How can a small protein grip a surface where greasy side chains sit shoulder to shoulder with charged ones? Covering the grease pays, but any charge covered along with it needs a partner to replace its water. That is the problem posed by our target, a rhodanese domain-containing protein from Pradovirus, or possibly one domain of it. Every structure and outcome here is computed, and none has been checked by experiment.

Here is the target: MIHDNSAIHDARLSEIAAMLKEQGFKNVGIFKSGSAYYGRENPPDYDIVVRLLNCNLSNWIGLMKDLGWSDCAEDAGCIPIGGDGRTPGYGQVWCSVRKDDVNIIATTEDVWFYREQAATELVRKFASEEGEPLPKEEVIELFRLVRDGKEAG

And here is the starting minibinder, 71 residues long: DLFEELEALDAEDADEDGFSVDADSPRIQDVLLRIALEDDPELKAAFESSGNVSAAYKRVVARRERLARSL

Folding the sequences together gives this model.
Amino acid sequence: MIHDNSAIHDARLSEIAAMLKEQGFKNVGIFKSGSAYYGRENPPDYDIVVRLLNCNLSNWIGLMKDLGWSDCAEDAGCIPIGGDGRTPGYGQVWCSVRKDDVNIIATTEDVWFYREQAATELVRKFASEEGEPLPKEEVIELFRLVRDGKEAG
Amino acid sequence: DLFEELEALDAEDADEDGFSVDADSPRIQDVLLRIALEDDPELKAAFESSGNVSAAYKRVVARRERLARSL
């Protein structure tokens, strides 16, 4: 059965957007993701993905730590998304910070952001059509399908 | 192209600070699905013929598994 977590997920998103505006960010893209968005009952957290312009991810992590967020790679024992955390020839593509029941996944790379959003919406549509949340393995496979797609030509 | 189209749609819906926070627009959803299927023409064609992503995916995977076994 698909559970509708949108009331809480949207409230968390609104809080994050307001915080980012208070910190002076402009032109931020934001979307909901994660198991709560895919219809899980009693989700353990609420994932929010943000695209940040004119920002360095190291400085972002520093700002968020000053605001009481934990760097997921250092504190939470999170398993980074494999090659998805880096584009060959570039540094870190995305990072994760957590506080309470919110996980913010931030990137400065437009292509990664849009592909992640497309994968998110594909998974949500897939789960809706099945009438129940997908197994983790299928979610991972669908994200790899979209993230590992190659440019035309 | 698709990314440029999505950026334009996001800009139409952005607030005064340039925040774009909502993917519920049918136009945005259509572009996102097209991005998701861009690199798998077989899956894209199957979806376009059926209108159901999970059914199309299952059919394509089953066919690919049968071909792999017959080789």

The binder has four helices, and a long loop after the first runs alongside a target strand. Each mutant is built on the best design so far, the template, and compared with it. Swaps are always in the binder, and residues written like Tyr114 are the target's unless I say otherwise.

We begin with phenylalanine 3 to alanine and alanine 36 to glycine. The phenylalanine, in the first helix, lies against Val111, Tyr114 and Arg115, and the alanine, in the second, against Ala118 and Leu122. In the prediction, this pair seems to hurt binding badly. Both replacements only graze the target. Nonpolar contact is lost twice over, and glycine may also loosen the helix.

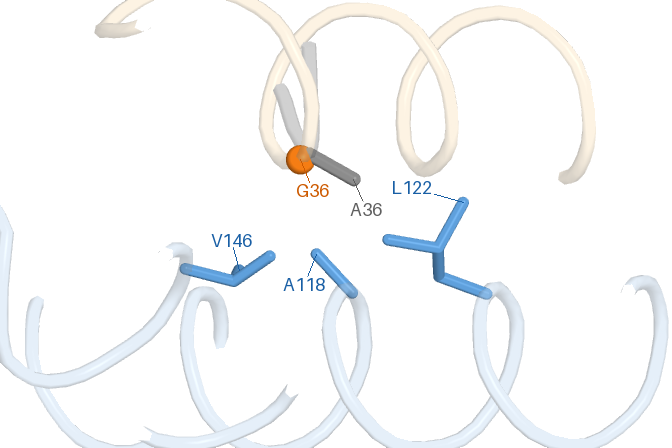
Alanine 36 to glycine near Ala118, Leu122 and Val146, with the old side chain gray, the new orange and target residues blue. Each close-up shows one of several predicted models, with close polar atoms joined by dashes; the text follows the consensus of the predictions, so the two can differ.

Next come leucine 32 to tyrosine and isoleucine 35 to tyrosine, both in the second helix. The leucine touches Gln117, Ala118 and Glu121, and the isoleucine touches Ala118. Benchmarked against the template, this mutant ranks far lower for predicted binding. Tyrosine 32 reaches Ala118, Leu122 and Val146, tyrosine 35 finds no lasting contact, and the binder's Ala36 loses its packing. Two rings may be too bulky where the helices meet.

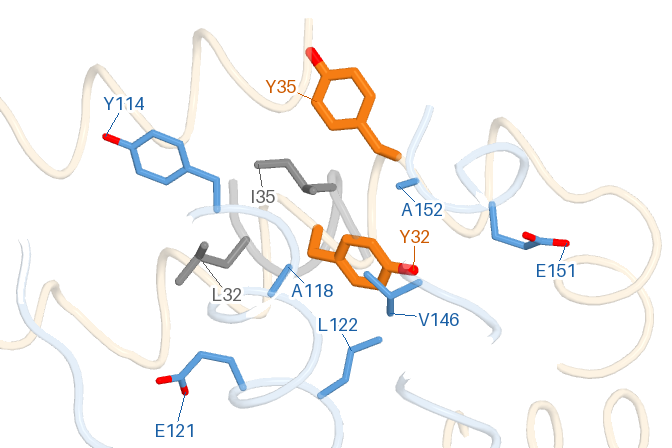
Leucine 32 and isoleucine 35 to tyrosine, with Ala118, Glu121, Leu122 and Val146.

Now take phenylalanine 19 to tyrosine and aspartate 40 to arginine. The loop phenylalanine nestles among Ala17, Leu20, Lys21, Phe25, Lys26, Val28 and Ile30, while the aspartate, just past the second helix, rests on Leu145. With these swaps, affinity will probably stay put. Tyrosine keeps most of the pocket and hydrogen bonds to the backbone of Lys21 and Phe25, and arginine bonds to the backbone of Leu145. The new bonds may only repay the water they displace. We keep the template.

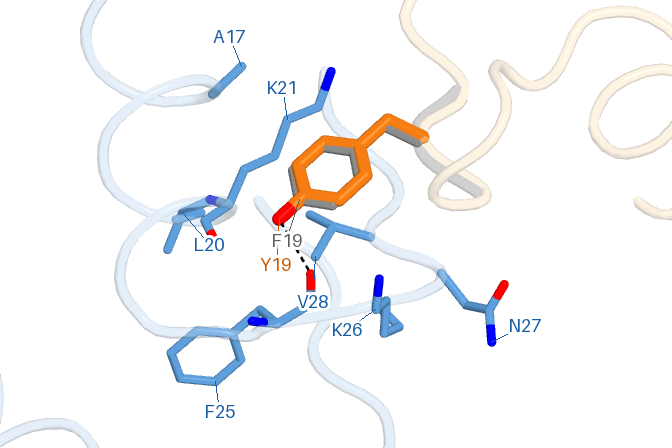
Phenylalanine 19 to tyrosine among Ala17, Leu20, Lys21, Phe25 and Val28.

What about leucine 32 to proline with asparagine 52 to aspartate? The leucine sits over Ala118, and the asparagine, just before the fourth helix, touches Glu129. Under these swaps, predicted affinity moves sharply downward. No reliable complex emerges, so I can only reason from chemistry: proline disrupts helices, and aspartate would bring a negative charge to a glutamate.

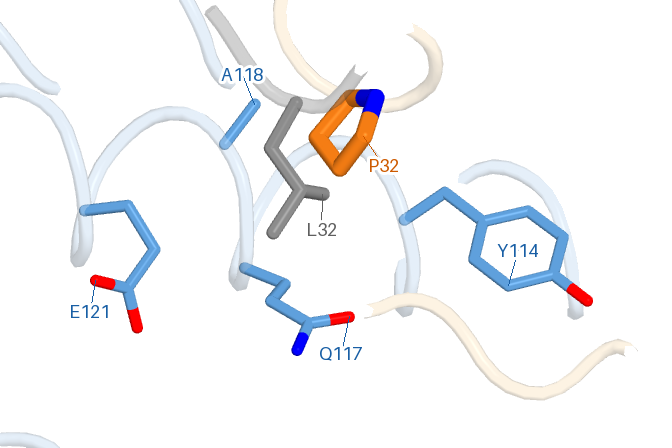
Leucine 32 to proline, with Tyr114, Gln117, Ala118 and Glu121.

The next mutant pairs leucine 32 to alanine with tyrosine 57 to threonine. Alongside the leucine's contacts around Ala118, we are testing a fourth-helix ring that lies on Phe126 and Leu142 and hydrogen bonds to Glu141. The computed outcome, relative to the template, is a heavy loss. Alanine keeps only Ala118, threonine keeps only Leu142, and the binder shifts. Shrinking two supports at once probably leaves it poorly seated.

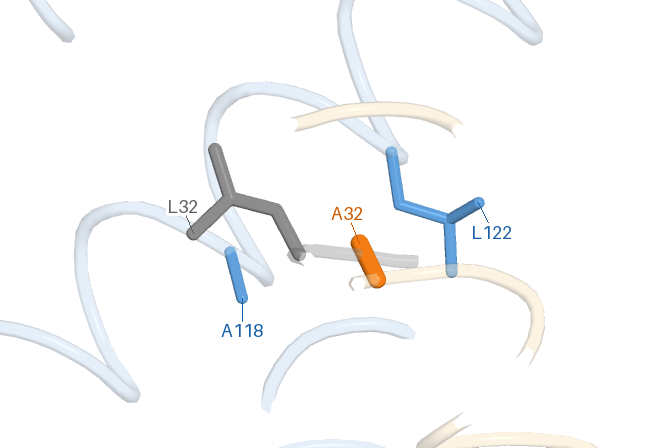
Leucine 32 to alanine near Ala118 and Leu122, with the old binder laid onto the new pose.

Here we have glutamate 7 to glutamine, phenylalanine 19 to methionine and alanine 36 to serine. The glutamate sits near the like-charged Asp110, the phenylalanine fills its pocket, and the alanine meets Ala118 and Leu122. The set seems to hurt modelled binding. Glutamine hydrogen bonds to Asp110 and serine to the backbone of Ala118, but methionine reaches only Ala17, Lys21 and Val28. I suspect the emptier pocket outweighs the new bonds.

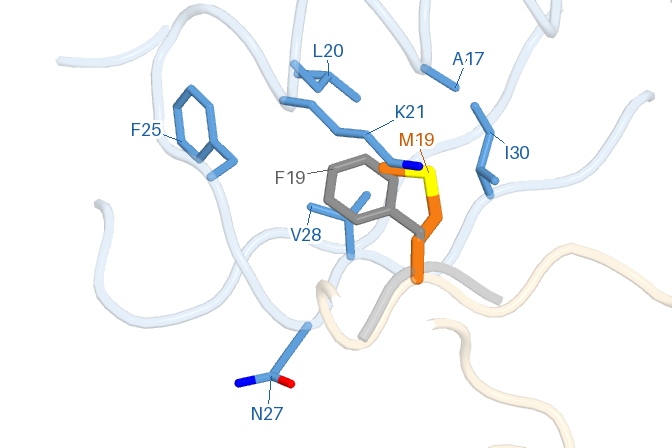
Phenylalanine 19 to methionine, with Ala17, Leu20, Lys21, Phe25 and Val28.

Consider isoleucine 35 to serine, leucine 43 to phenylalanine and valine 53 to leucine. The isoleucine touches Ala118, and the third-helix leucine brushes Leu145. The valine, in the fourth helix, lies on Leu122 and Lys125, its backbone bonded to Glu129. Against the template, this mutant ranks far lower in predicted binding. Its placement is too uncertain to read contacts from, and any of the swaps could be responsible.

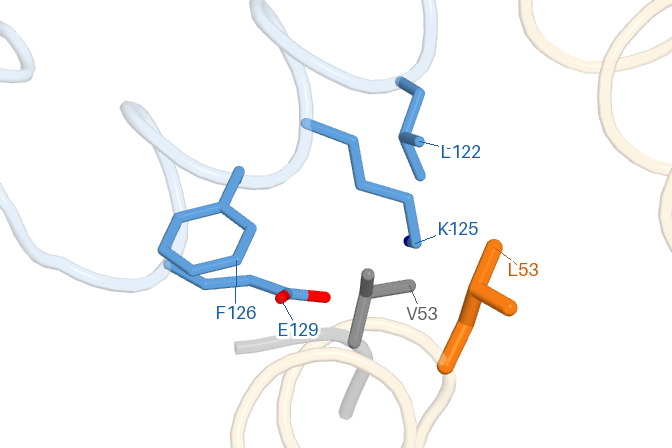
Valine 53 to leucine near Leu122, Lys125, Phe126 and Glu129, with the mutant laid onto the earlier design's pose.

We turn to leucine 6 to tyrosine and glycine 18 to tyrosine. The leucine leans on Tyr114, and the loop glycine skims Asn27 and Val28. Given these swaps, affinity will probably fall a long way. Again there is no trustworthy pose. Glycine permits backbone shapes that other residues resist, so the loop may need it, although a ring at 6 could also be too large.

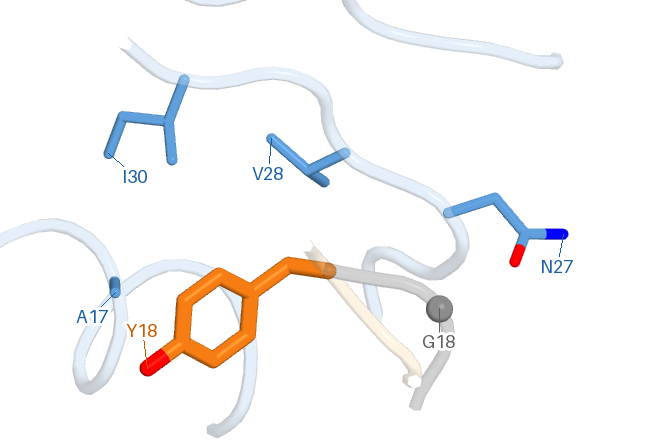
Glycine 18 to tyrosine beside Ala17, Asn27, Val28 and Ile30.

Leucine 32 to alanine returns, now with valine 53 to aspartate. The originals cover the patch around Ala118 and the one at Leu122 and Lys125. Under this pair, computed affinity moves downward. Alanine touches Gln117 and Glu121, aspartate holds nothing steadily, and the binder shifts. A carboxylate is probably ill suited to a spot between Leu122 and Glu129, though the shortened leucine may contribute too.

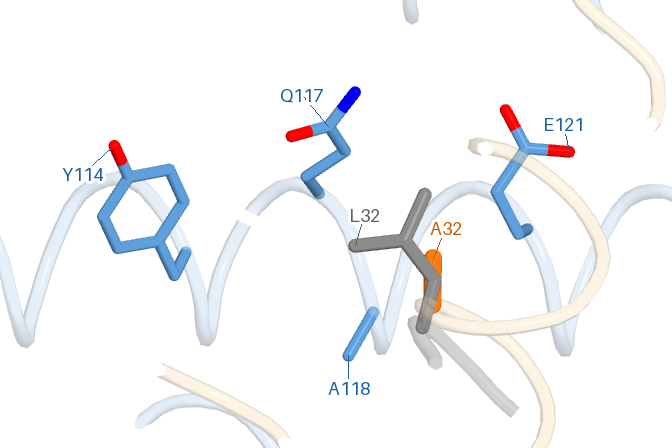
Leucine 32 to alanine, with Tyr114, Gln117, Ala118 and Glu121.

Now we make glutamate 7 to arginine, alanine 23 to glutamine and valine 53 to isoleucine. The glutamate faces Asp110, the loop alanine hardly reaches Gln117 and Glu121, and the valine sits on Leu122 and Lys125. The predicted outcome against the template is a gain, and all three swaps enter the new template. Arginine turns a repulsion into a salt bridge with Asp110 and lies against Tyr114. Glutamine rests on Phe31 and hydrogen bonds to Tyr37, Glu121 and the backbone of Lys32. Isoleucine, branched like valine close to the backbone, keeps the old contacts and extends to Phe126. Each is a plausible contributor, but we cannot divide the credit.

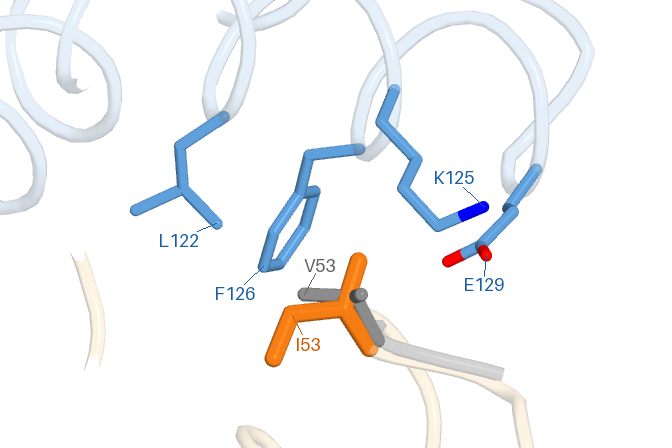
Valine 53 to isoleucine among Leu122, Lys125, Phe126 and Glu129.

On this template we try leucine 32 to methionine and isoleucine 35 to alanine. Both originals touch Ala118, and the leucine also touches Gln117. These swaps seem to hurt predicted binding severely. Methionine trades Gln117 for Leu122, alanine falls out of steady contact, and the binder's Ala36 loses Ala118. With larger and smaller replacements both faring poorly, this helix seems to need a close fit.

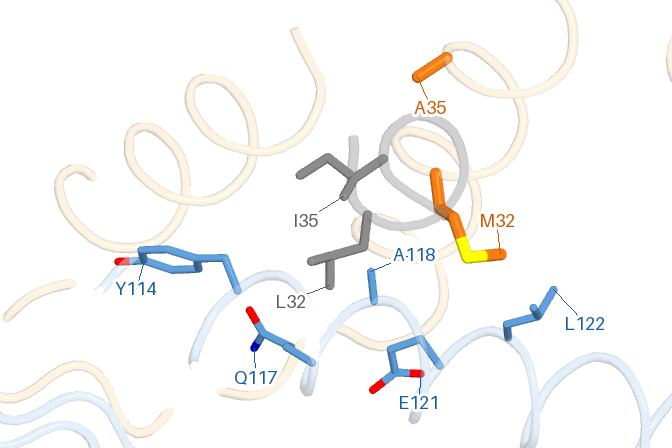
Leucine 32 to methionine and isoleucine 35 to alanine, with Gln117, Ala118 and Leu122.

Next are phenylalanine 3 to tyrosine, phenylalanine 19 to glycine and aspartate 40 to glycine. These residues touch, respectively, the Tyr114 patch, the pocket by Leu20 and Phe25, and Leu145. Compared with the template, the mutant ranks far lower for modelled binding. Tyrosine 3 keeps Val111 and Tyr114 and hydrogen bonds to Arg115, while glycine 40 barely reaches the target. Glycine 19 vacates the pocket, the pose moves, and the loop loses its salt bridges to Lys21 and Lys26. The ring at 19 probably anchors that whole stretch.

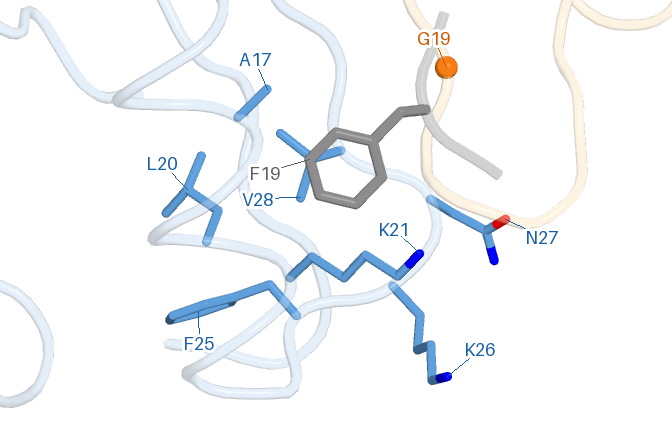
Phenylalanine 19 to glycine, with Ala17, Leu20, Lys21, Phe25 and Lys26.

Take leucine 6 to valine with aspartate 39 to glutamine. The leucine touches Tyr114, and the aspartate, late in the second helix, forms a salt bridge with Arg115 and touches Gly149. With this pair, affinity will probably increase, so the mutant becomes our template. Valine still meets Tyr114. Glutamine gives up the salt bridge, but packs against Val146 and hydrogen bonds to its backbone, while its own backbone bonds to that of Lys150. A longer, neutral amide may suit this backbone-rich corner better than a charge.

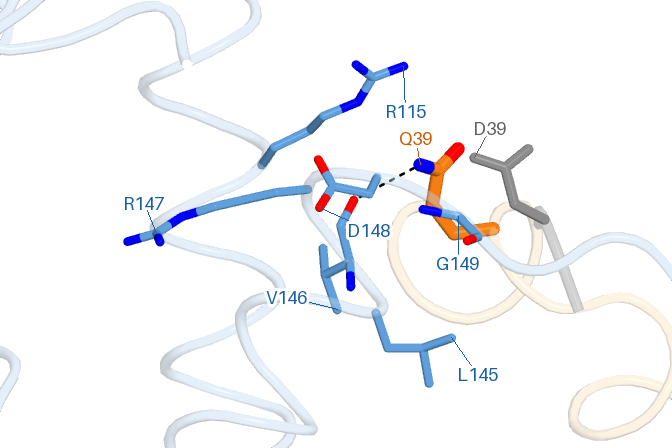
Aspartate 39 to glutamine near Arg115, Val146 and Gly149.

Then come arginine 7 to histidine and leucine 43 to aspartate. The arginine pairs with Asp110 and lies on Tyr114, and the leucine only brushes Leu145. Under these swaps, expected affinity moves steeply downward. Histidine keeps a hydrogen bond to Asp110, without the salt bridge or the tyrosine contact. Aspartate makes no steady contact, and the binder's Gln39 loses Val146. Since the leucine scarcely touched the target, it may matter by supporting the binder's own fold.

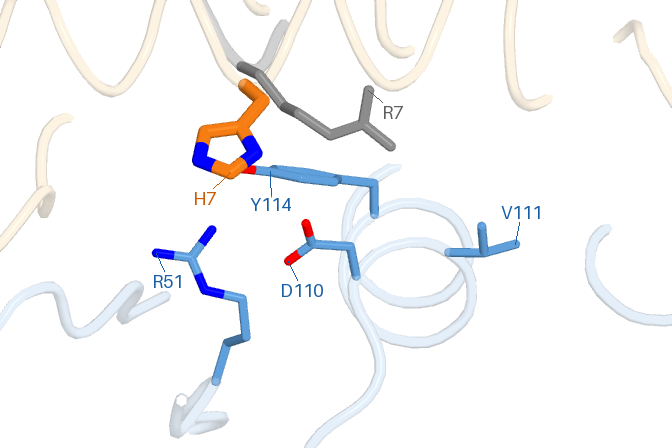
Arginine 7 to histidine beside Asp110, Val111 and Tyr114.

Now we try glutamine 39 to aspartate, a reversion, with aspartate 40 to leucine. The glutamine holds Val146, Gly149 and Lys150, and the aspartate touches Leu145 and Lys150. Relative to the template, the computed outcome is a loss. Aspartate 39 retains only Gly149, while leucine meets Leu145, Gly149 and Glu151. This supports the case for the glutamine's backbone bonds, although the second swap prevents a clean test.

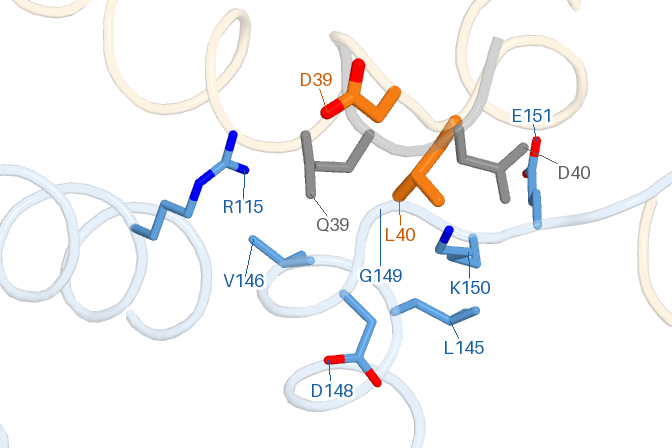
Glutamine 39 to aspartate and aspartate 40 to leucine, with Leu145, Val146, Gly149 and Lys150.

Consider phenylalanine 47 to tyrosine and asparagine 52 to arginine. In the present template, that third-helix phenylalanine has no lasting target contact, and the asparagine just grazes Glu129. The pair seems to help predicted binding, and both swaps are carried forward. Tyrosine settles against Lys125. Arginine lies along Glu129 and hydrogen bonds to its backbone, and the binder's Ser54 gains a bond to the same glutamate. Positive charge plausibly suits this acidic edge, although no new salt bridge appears.

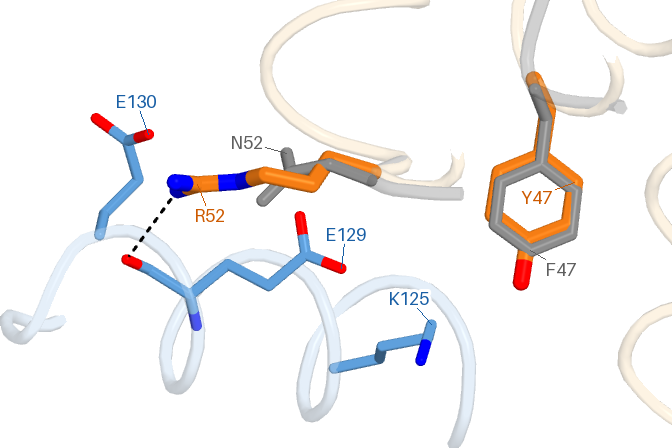
Asparagine 52 to arginine and phenylalanine 47 to tyrosine, with Lys125, Glu129 and Glu130.

We also try glutamine 39 to lysine with tyrosine 57 to asparagine. The glutamine bonds to the backbone at Val146 and Lys150, and the tyrosine covers Phe126 and Leu142. Benchmarked against the template, this mutant ranks far lower for predicted binding. Lysine bonds to the backbone of Arg147 but sits near the like-charged Arg115, and asparagine keeps only Phe126. Repulsion and lost nonpolar cover are both likely costs.

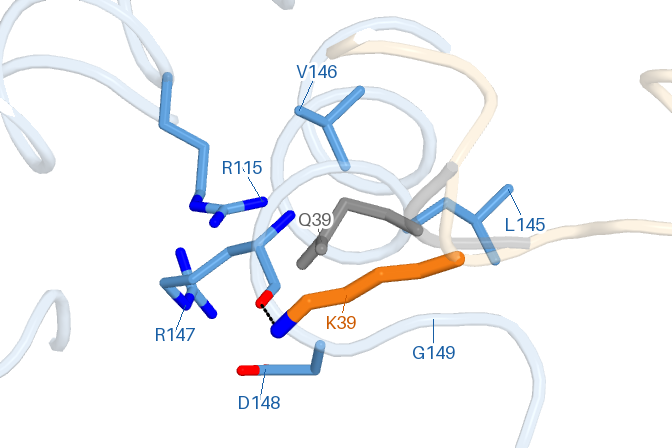
Glutamine 39 to lysine near Arg115, Val146, Arg147 and Asp148.

The best design is therefore the template with the binder's Val6, Arg7, Gln23, Gln39, Tyr47, Arg52 and Ile53. It ranks far above the start for predicted binding, with a confidently modelled interface.

Here is its sequence: DLFEEVRALDAEDADEDGFSVDQDSPRIQDVLLRIALEQDPELKAAYESSGRISAAYKRVVARRERLARSL

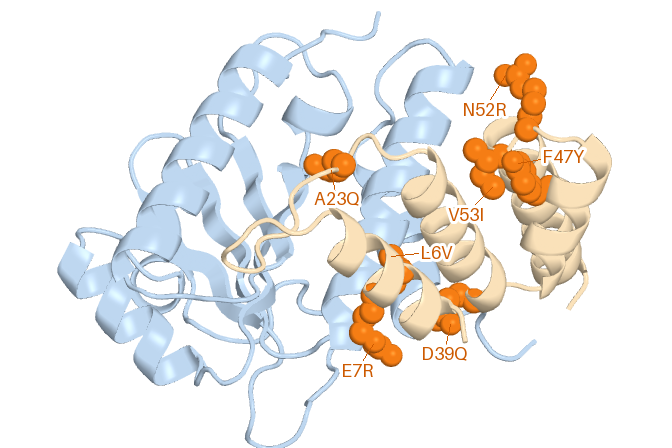
The whole final complex, with the target pale blue, the binder pale orange and side chains that differ from the start as orange spheres.

So what does this target want? Remembering that no swap was tested alone, the predictions favor a well-fitted nonpolar core. That means an aromatic ring at binder position 19 for the pocket by Leu20 and Phe25, with the neighboring loop backbone paired along Val28 and Ile30. It means phenylalanine 3 against Tyr114, leucine 32 and isoleucine 35 over Ala118, and a small alanine at 36. On the fourth helix, it means isoleucine 53 and tyrosine 57 covering Leu122, Phe126 and Leu142.

Around that core, the predictions favor matched polar groups: arginine at 7 for Asp110, arginine at 52 beside Glu129, tyrosine at 47 against Lys125, and glutamines at 23 and 39 to bond with the target's backbone. They argue against shrinking the nonpolar anchors, crowding or kinking the second helix, and putting bulky rings at 6 and 18. They also discourage charge at 39 and acids at 43, 52 or 53.